The target is the energy transducer TonB from Stenotrophomonas indicatrix.

Target sequence: MTYWKPVEGTFRPQLNVDPGRVPFAEEVTVAYSVNKRGRTYDVKVVEAKPSTAFSGWALNAVKAMRFTATDSNTERTPIRSEMTARWGGGK

Starting antibody Fv, each chain numbered sequentially: VH: EVQLEESGPELVKPGASVKISCKASGYSITNYDMNWLRQKPGQGLEWIGWVFDDVSGYNEKFKDKATLTADTSSSIVYMHLSSLTSDDNAVYFCTRLDFEAYFDYWGEGTLLTVSS VL: DILMTQTPLSLPVSLGDQASISCRSSQSLLYKNGISYLEWYLQKPGQSPTLLIYKASNRYSGVPDRFSGSGSGTDFTLKISRVEAEDLGVYYCFQVLSPPLTFGAGTKLEVK

All structures here are modeled, and every binding effect is a prediction rather than a measurement.

The first variant swaps W to V at heavy position 50 and Y to I at light position 37. The starting design cannot be placed reliably on the target, so neither old residue has known contacts. Predicted affinity turns out lower. The variant is just as hard to place, leaving the loss unexplained, and the start remains the incumbent.

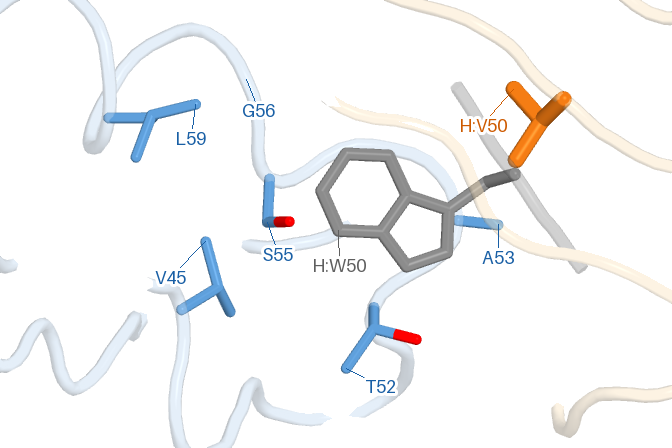
Heavy W to V at position 50 near target V45, T52, A53 and L59, with the old side chain gray, the new one orange and the target blue. Here and below, any dashes link polar atoms that lie close in one sampled model; the text counts only contacts that most of the models share.

Next come D to Q at heavy position 33, in CDR-H1, and P to D at light position 99, in CDR-L3, again without known contacts. In predicted binding, this variant outperforms the incumbent and replaces it. A defined pose appears: heavy Q33 hydrogen-bonds to the backbone of target T52, A53, S55 and G56 and rests against F54, while light D99 hydrogen-bonds to target S51 and T52. Together they probably anchor the spot where a target loop enters a helix.

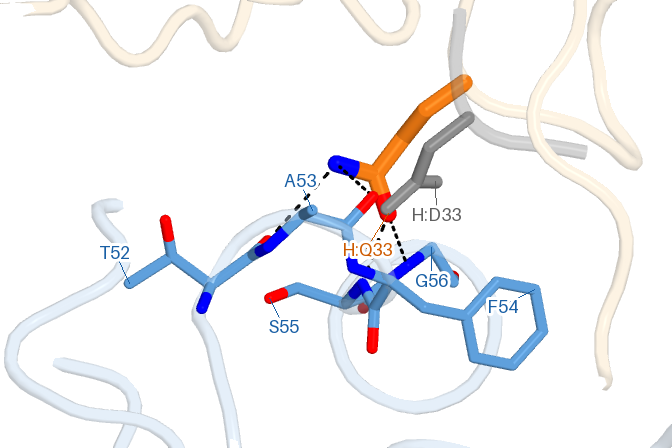
Heavy D to Q at position 33, with target T52 through G56.

In CDR-H2, W goes to F at heavy position 50 and F to Y at heavy position 52. W50 lies against target V45, T52, A53 and L59 and hydrogen-bonds to T52; F52 covers target G56, L59 and N60. The pair produces no net change in predicted binding and is not kept. The pose shifts, with heavy F50 retaining only target T52 and heavy Y52 adding hydrogen bonds to target N60, so gains may offset losses.

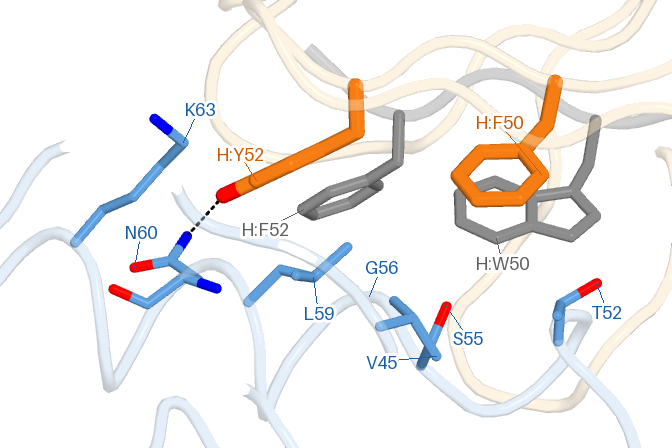
Heavy W to F at position 50 and F to Y at position 52, with target V45, T52, L59, N60 and K63.

Another variant takes Q back to D at heavy position 33 and D to S at heavy position 98, in CDR-H3. Q33 holds the target backbone, and D98 forms a salt bridge with target R21. The predicted outcome is a loss of affinity. Heavy D33 bonds only to target S55 and G56, and heavy S98 merely grazes target F54. The shorter reach at 33 may matter, as may the missing salt bridge.

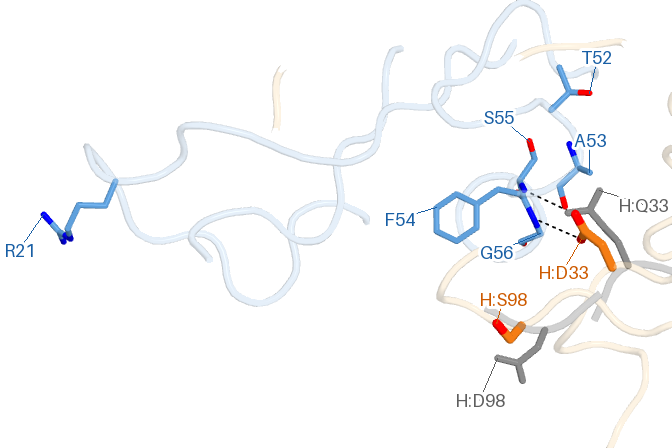
Heavy Q to D at position 33 and D to S at position 98, with target R21 and T52 through G56.

Q to D at heavy position 33 is now paired with D to N at heavy position 53, whose acid forms a salt bridge with target K63. Predicted affinity turns out far lower. The model no longer settles on a pose, perhaps because two polar anchors weaken at once.

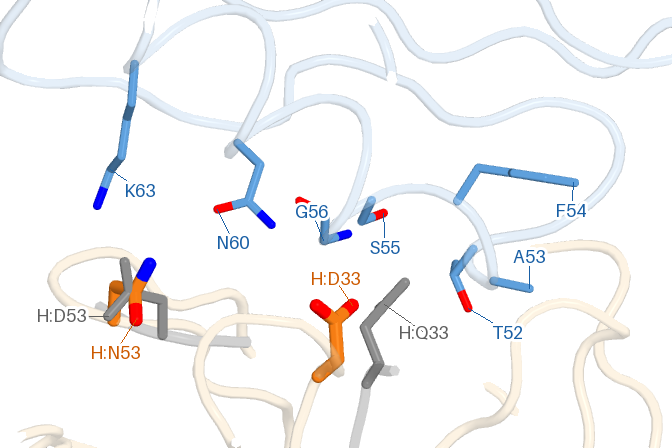
Heavy Q to D at position 33 and D to N at position 53, with target T52 through G56, N60 and K63.

F to I at heavy position 52 comes with Y to H at light position 31, in CDR-L1. The old rings sit on the target helix at G56, L59 and N60 and on target P50, respectively. Modeled binding falls far short of the incumbent's, and no reliable pose remains. A branched side chain may fit poorly over the helix glycine, though the light swap could be equally responsible.

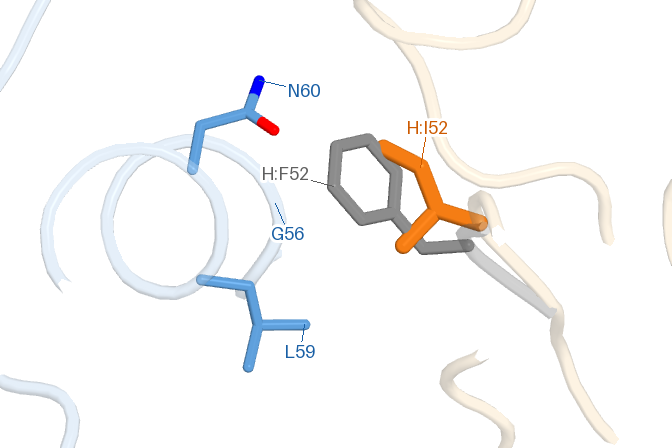
Heavy F to I at position 52, overlaid on the earlier design's pose, with target G56, L59 and N60.

On the light chain, K goes to R at position 32 and L to Y at position 97. K32 grazes target E26, and L97 rests on target P50. These swaps produce no net change in predicted binding, so the incumbent stays. Light R32 gains a salt bridge with target E26, but light Y97 only brushes target P50 and S51. An exposed charge pair may be worth little here.

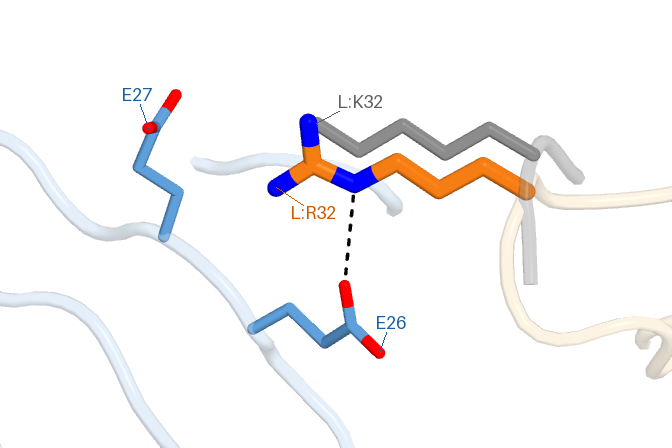
Light K to R at position 32, with target E26 and E27.

The next swaps are Q to P at heavy position 33 and F to E at heavy position 99. Q33 supplies its hydrogen bonds, while F99 touches target L15 and V17 and bonds backbone to backbone with target F24. The prediction is a loss of affinity. Heavy P33 just skims target A53, and heavy E99 keeps only target V17. Proline cannot donate hydrogen bonds, a likely cost, and an acid is an awkward neighbor for these greasy residues.

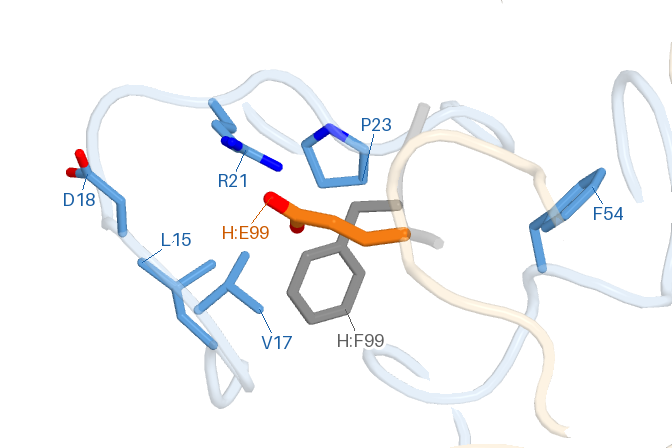
Heavy F to E at position 99, with target L15, V17, R21 and P23.

D to Q at heavy position 53 joins A to W at heavy position 101. D53 pairs with target K63, and A101 touches target F24. Predicted affinity is essentially unchanged, and neither swap is kept. Heavy Q53 hydrogen-bonds to target N60 and K63, so a neutral group can apparently serve. Heavy W101 spreads across target P23, F24, P50 and F54, but heavy F99 loses target L15 and V17, possibly canceling the benefit.

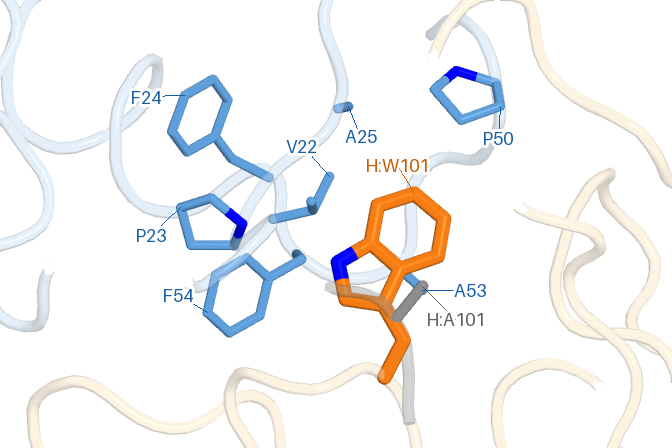
Heavy A to W at position 101, with target P23, F24, P50 and F54.

D to L at heavy position 98, the partner of target R21, is tried with S to L at light position 98, which grazes target P50. Predicted binding parallels the incumbent's, and the variant is set aside. Heavy L98 lies along target R21, light L98 brushes target S51, and light K32 gains a salt bridge with target E26. The heavy 98 salt bridge therefore looks replaceable.

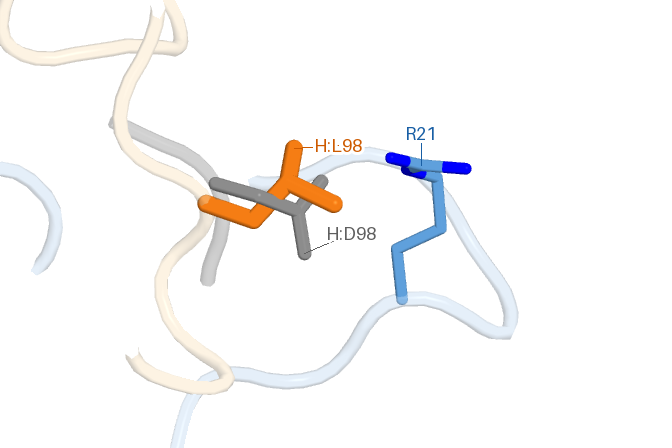
Heavy D to L at position 98, with target R21.

W to N at heavy position 50 accompanies E to G at heavy position 100. W50 spans target V45, T52, A53 and L59, and E100 forms a salt bridge with target R21. Together the swaps produce a loss in predicted binding. Heavy N50 retains only a hydrogen bond to target T52, heavy G100 has no lasting contact, and the pose shifts. Since F was tolerated at 50, the lost aromatic surface is a plausible cause, alongside the lost charge.

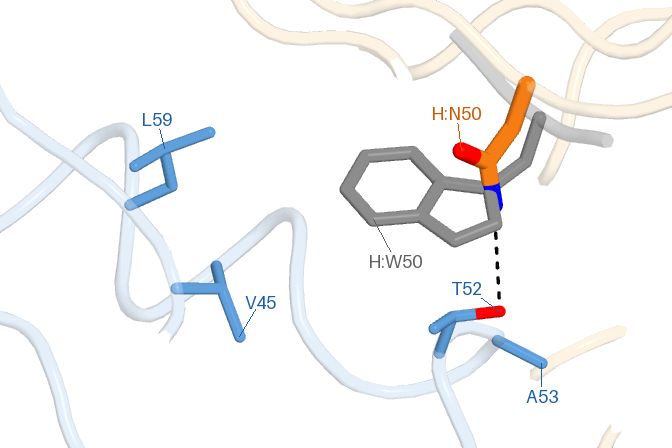
Heavy W to N at position 50, with target V45, T52, A53 and L59.

F to L at heavy position 52 is combined with Y to D at light position 37. F52 covers the target helix, and Y37 leans on target F24. The predicted outcome is weaker binding. Heavy L52 reaches only target G56, and light D37 scarcely meets target P23. Both swaps strip nonpolar contact, which probably explains the drop.

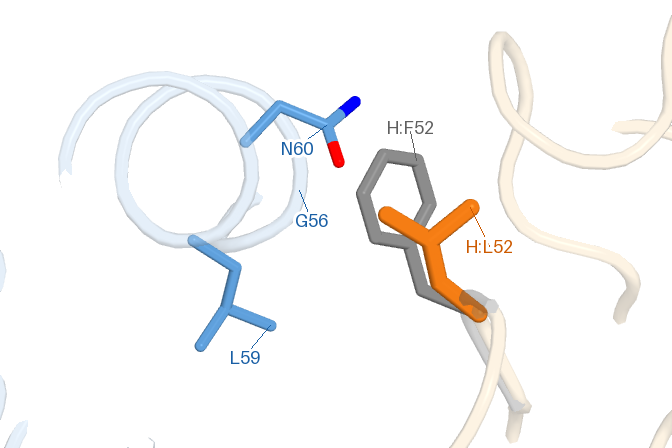
Heavy F to L at position 52, with target G56, L59 and N60.

F to Y at heavy position 52 returns, now with L to V at light position 97. The old residues touch the target helix and target P50, respectively. Computed affinity comes out about the same, and the incumbent stands. Heavy Y52 preserves the helix contacts and hydrogen-bonds to target N60, while light V97 loosens against target P50. Heavy 52 seems to need a ring more than an added hydroxyl.

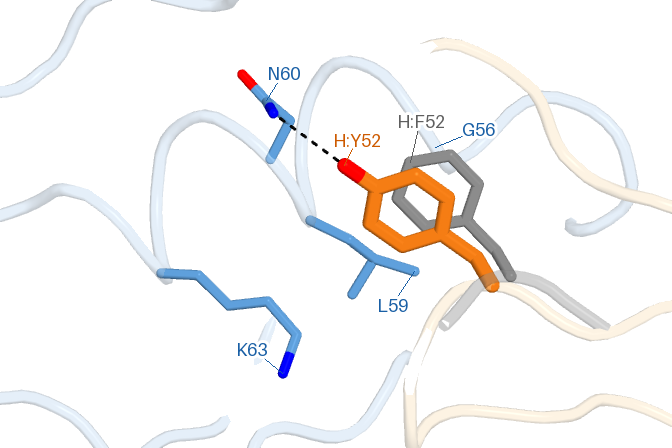
Heavy F to Y at position 52, with target G56, L59, N60 and K63.

Q to P at heavy position 33 is paired with K to S at light position 32. Q33 grips the target backbone, whereas K32 only skims target E26. The variant underperforms the incumbent in predicted binding. Heavy P33 again just brushes target A53, and light S32 makes no lasting contact. With so little lost on the light chain, the missing glutamine is the likelier cause.

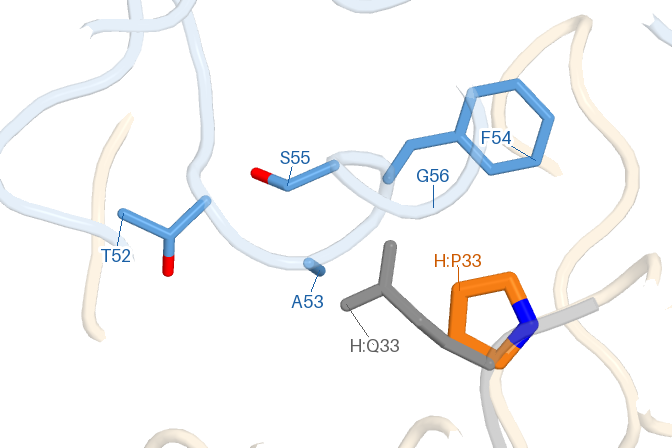
Heavy Q to P at position 33, with target T52 through G56.

N to Y at heavy position 31 comes with L to I at light position 101. N31 rests on target N16, and L101 grazes target S51 and A53. The pair leaves predicted binding about level and is dropped. Heavy Y31 still meets target N16, and light I101 falls out of steady contact, suggesting that both positions are peripheral.

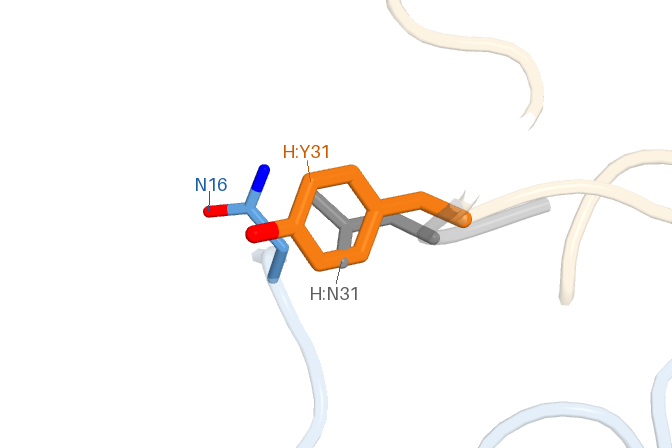
Heavy N to Y at position 31, with target N16.

On the light chain, Y goes to I at position 37 and V to L at position 96. Y37 touches target F24, and V96 only skims target F24 and S51. The predicted outcome is a gain of affinity, making this the incumbent. Light I37 contacts target F24 and P50, light L96 reaches target F54, and light Y31 gains a hydrogen bond to the target K49 backbone. The aliphatic pair likely fits this hydrophobic patch more closely. I37 also appeared in the first variant, but in an unanchored design lacking heavy W50.

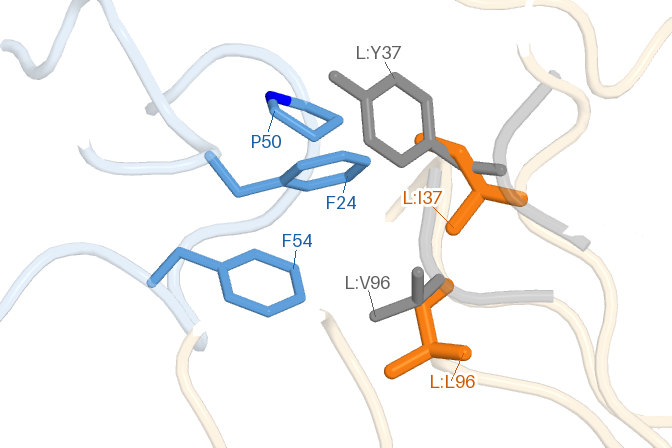
Light V to L at position 96 and Y to I at position 37, with target F24, P50 and F54.

F to H at heavy position 99 joins L to M at light position 97. In the new incumbent, F99 touches target L15, V17 and R21, and L97 grazes target P50 and S51. Predicted affinity turns out higher, and both swaps carry forward. Heavy H99 keeps only target L15 and light M97 remains marginal, so their own contacts do not explain the gain. Adjustments elsewhere may contribute: heavy Q33 trades target A53 for a side-chain hydrogen bond to S55, and light Y31 bonds to the target A25 backbone.

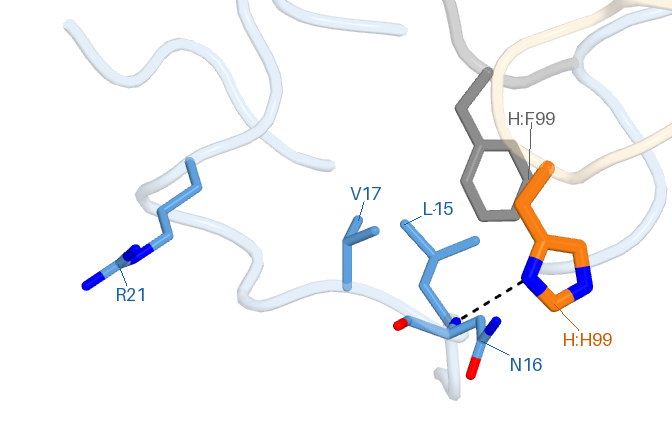
Heavy F to H at position 99, with target L15, N16, V17 and R21.

A to P at heavy position 101 is tried with I to K at light position 35. A101 touches target F54, and I35 rests on target P23 and F24. Predicted binding matches the incumbent's, so neither is adopted. Heavy P101 adds target F24 while light K35 loses steady contact, plausibly an even trade.

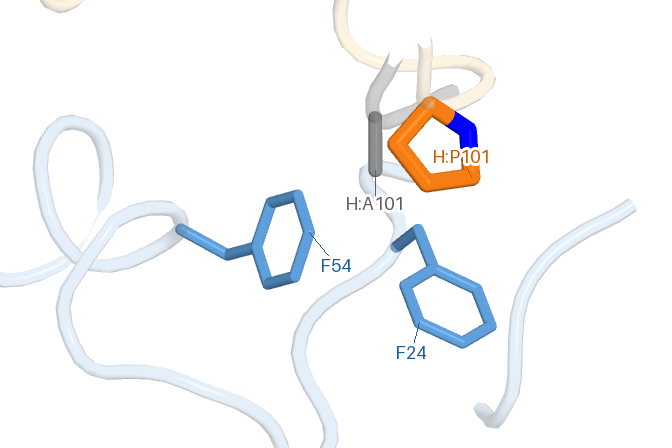
Heavy A to P at position 101, with the old binder overlaid on the new pose and target F24 and F54 drawn.

The best design carries heavy Q33 and H99 with light I37, L96, M97 and D99. Its predicted binding is far better than the start's, though the modeled interface is only moderately certain.

Final sequence: VH: EVQLEESGPELVKPGASVKISCKASGYSITNYQMNWLRQKPGQGLEWIGWVFDDVSGYNEKFKDKATLTADTSSSIVYMHLSSLTSDDNAVYFCTRLDHEAYFDYWGEGTLLTVSS VL: DILMTQTPLSLPVSLGDQASISCRSSQSLLYKNGISILEWYLQKPGQSPTLLIYKASNRYSGVPDRFSGSGSGTDFTLKISRVEAEDLGVYYCFQLMSDPLTFGAGTKLEVK

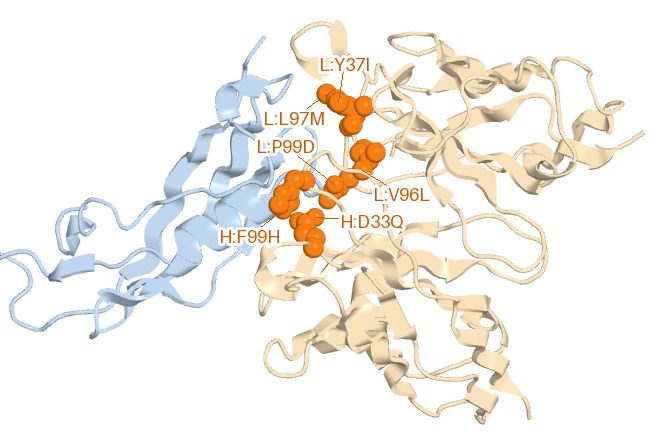
The final complex, target pale blue and binder pale orange, with side chains that differ from the start as orange spheres.

The predictions favor a polar anchor on target T52 through S55, flanked by nonpolar contact. Heavy 33 does best with glutamine, which can donate hydrogen bonds, and light D99 supplies an acceptor for target T52. Aromatic rings at heavy 50 and 52 cover the target helix around G56 and L59, while acids at heavy 53 and 54 meet target K63. Target P23, F24, P50 and F54 suit the hydrophobic side chains of light Y31, I35, I37 and L96. Histidine at heavy 99 and methionine at light 97 are favored together, for unclear reasons.

Because every swap came paired, individual assignments remain inferences. The models argue against D or P at heavy 33, nonaromatic residues at heavy 50 or 52, and acids at light 37 or heavy 99. Extra bulk at heavy 31 or 101 and a new salt bridge to target E26 bring no predicted gain in the pairings tried.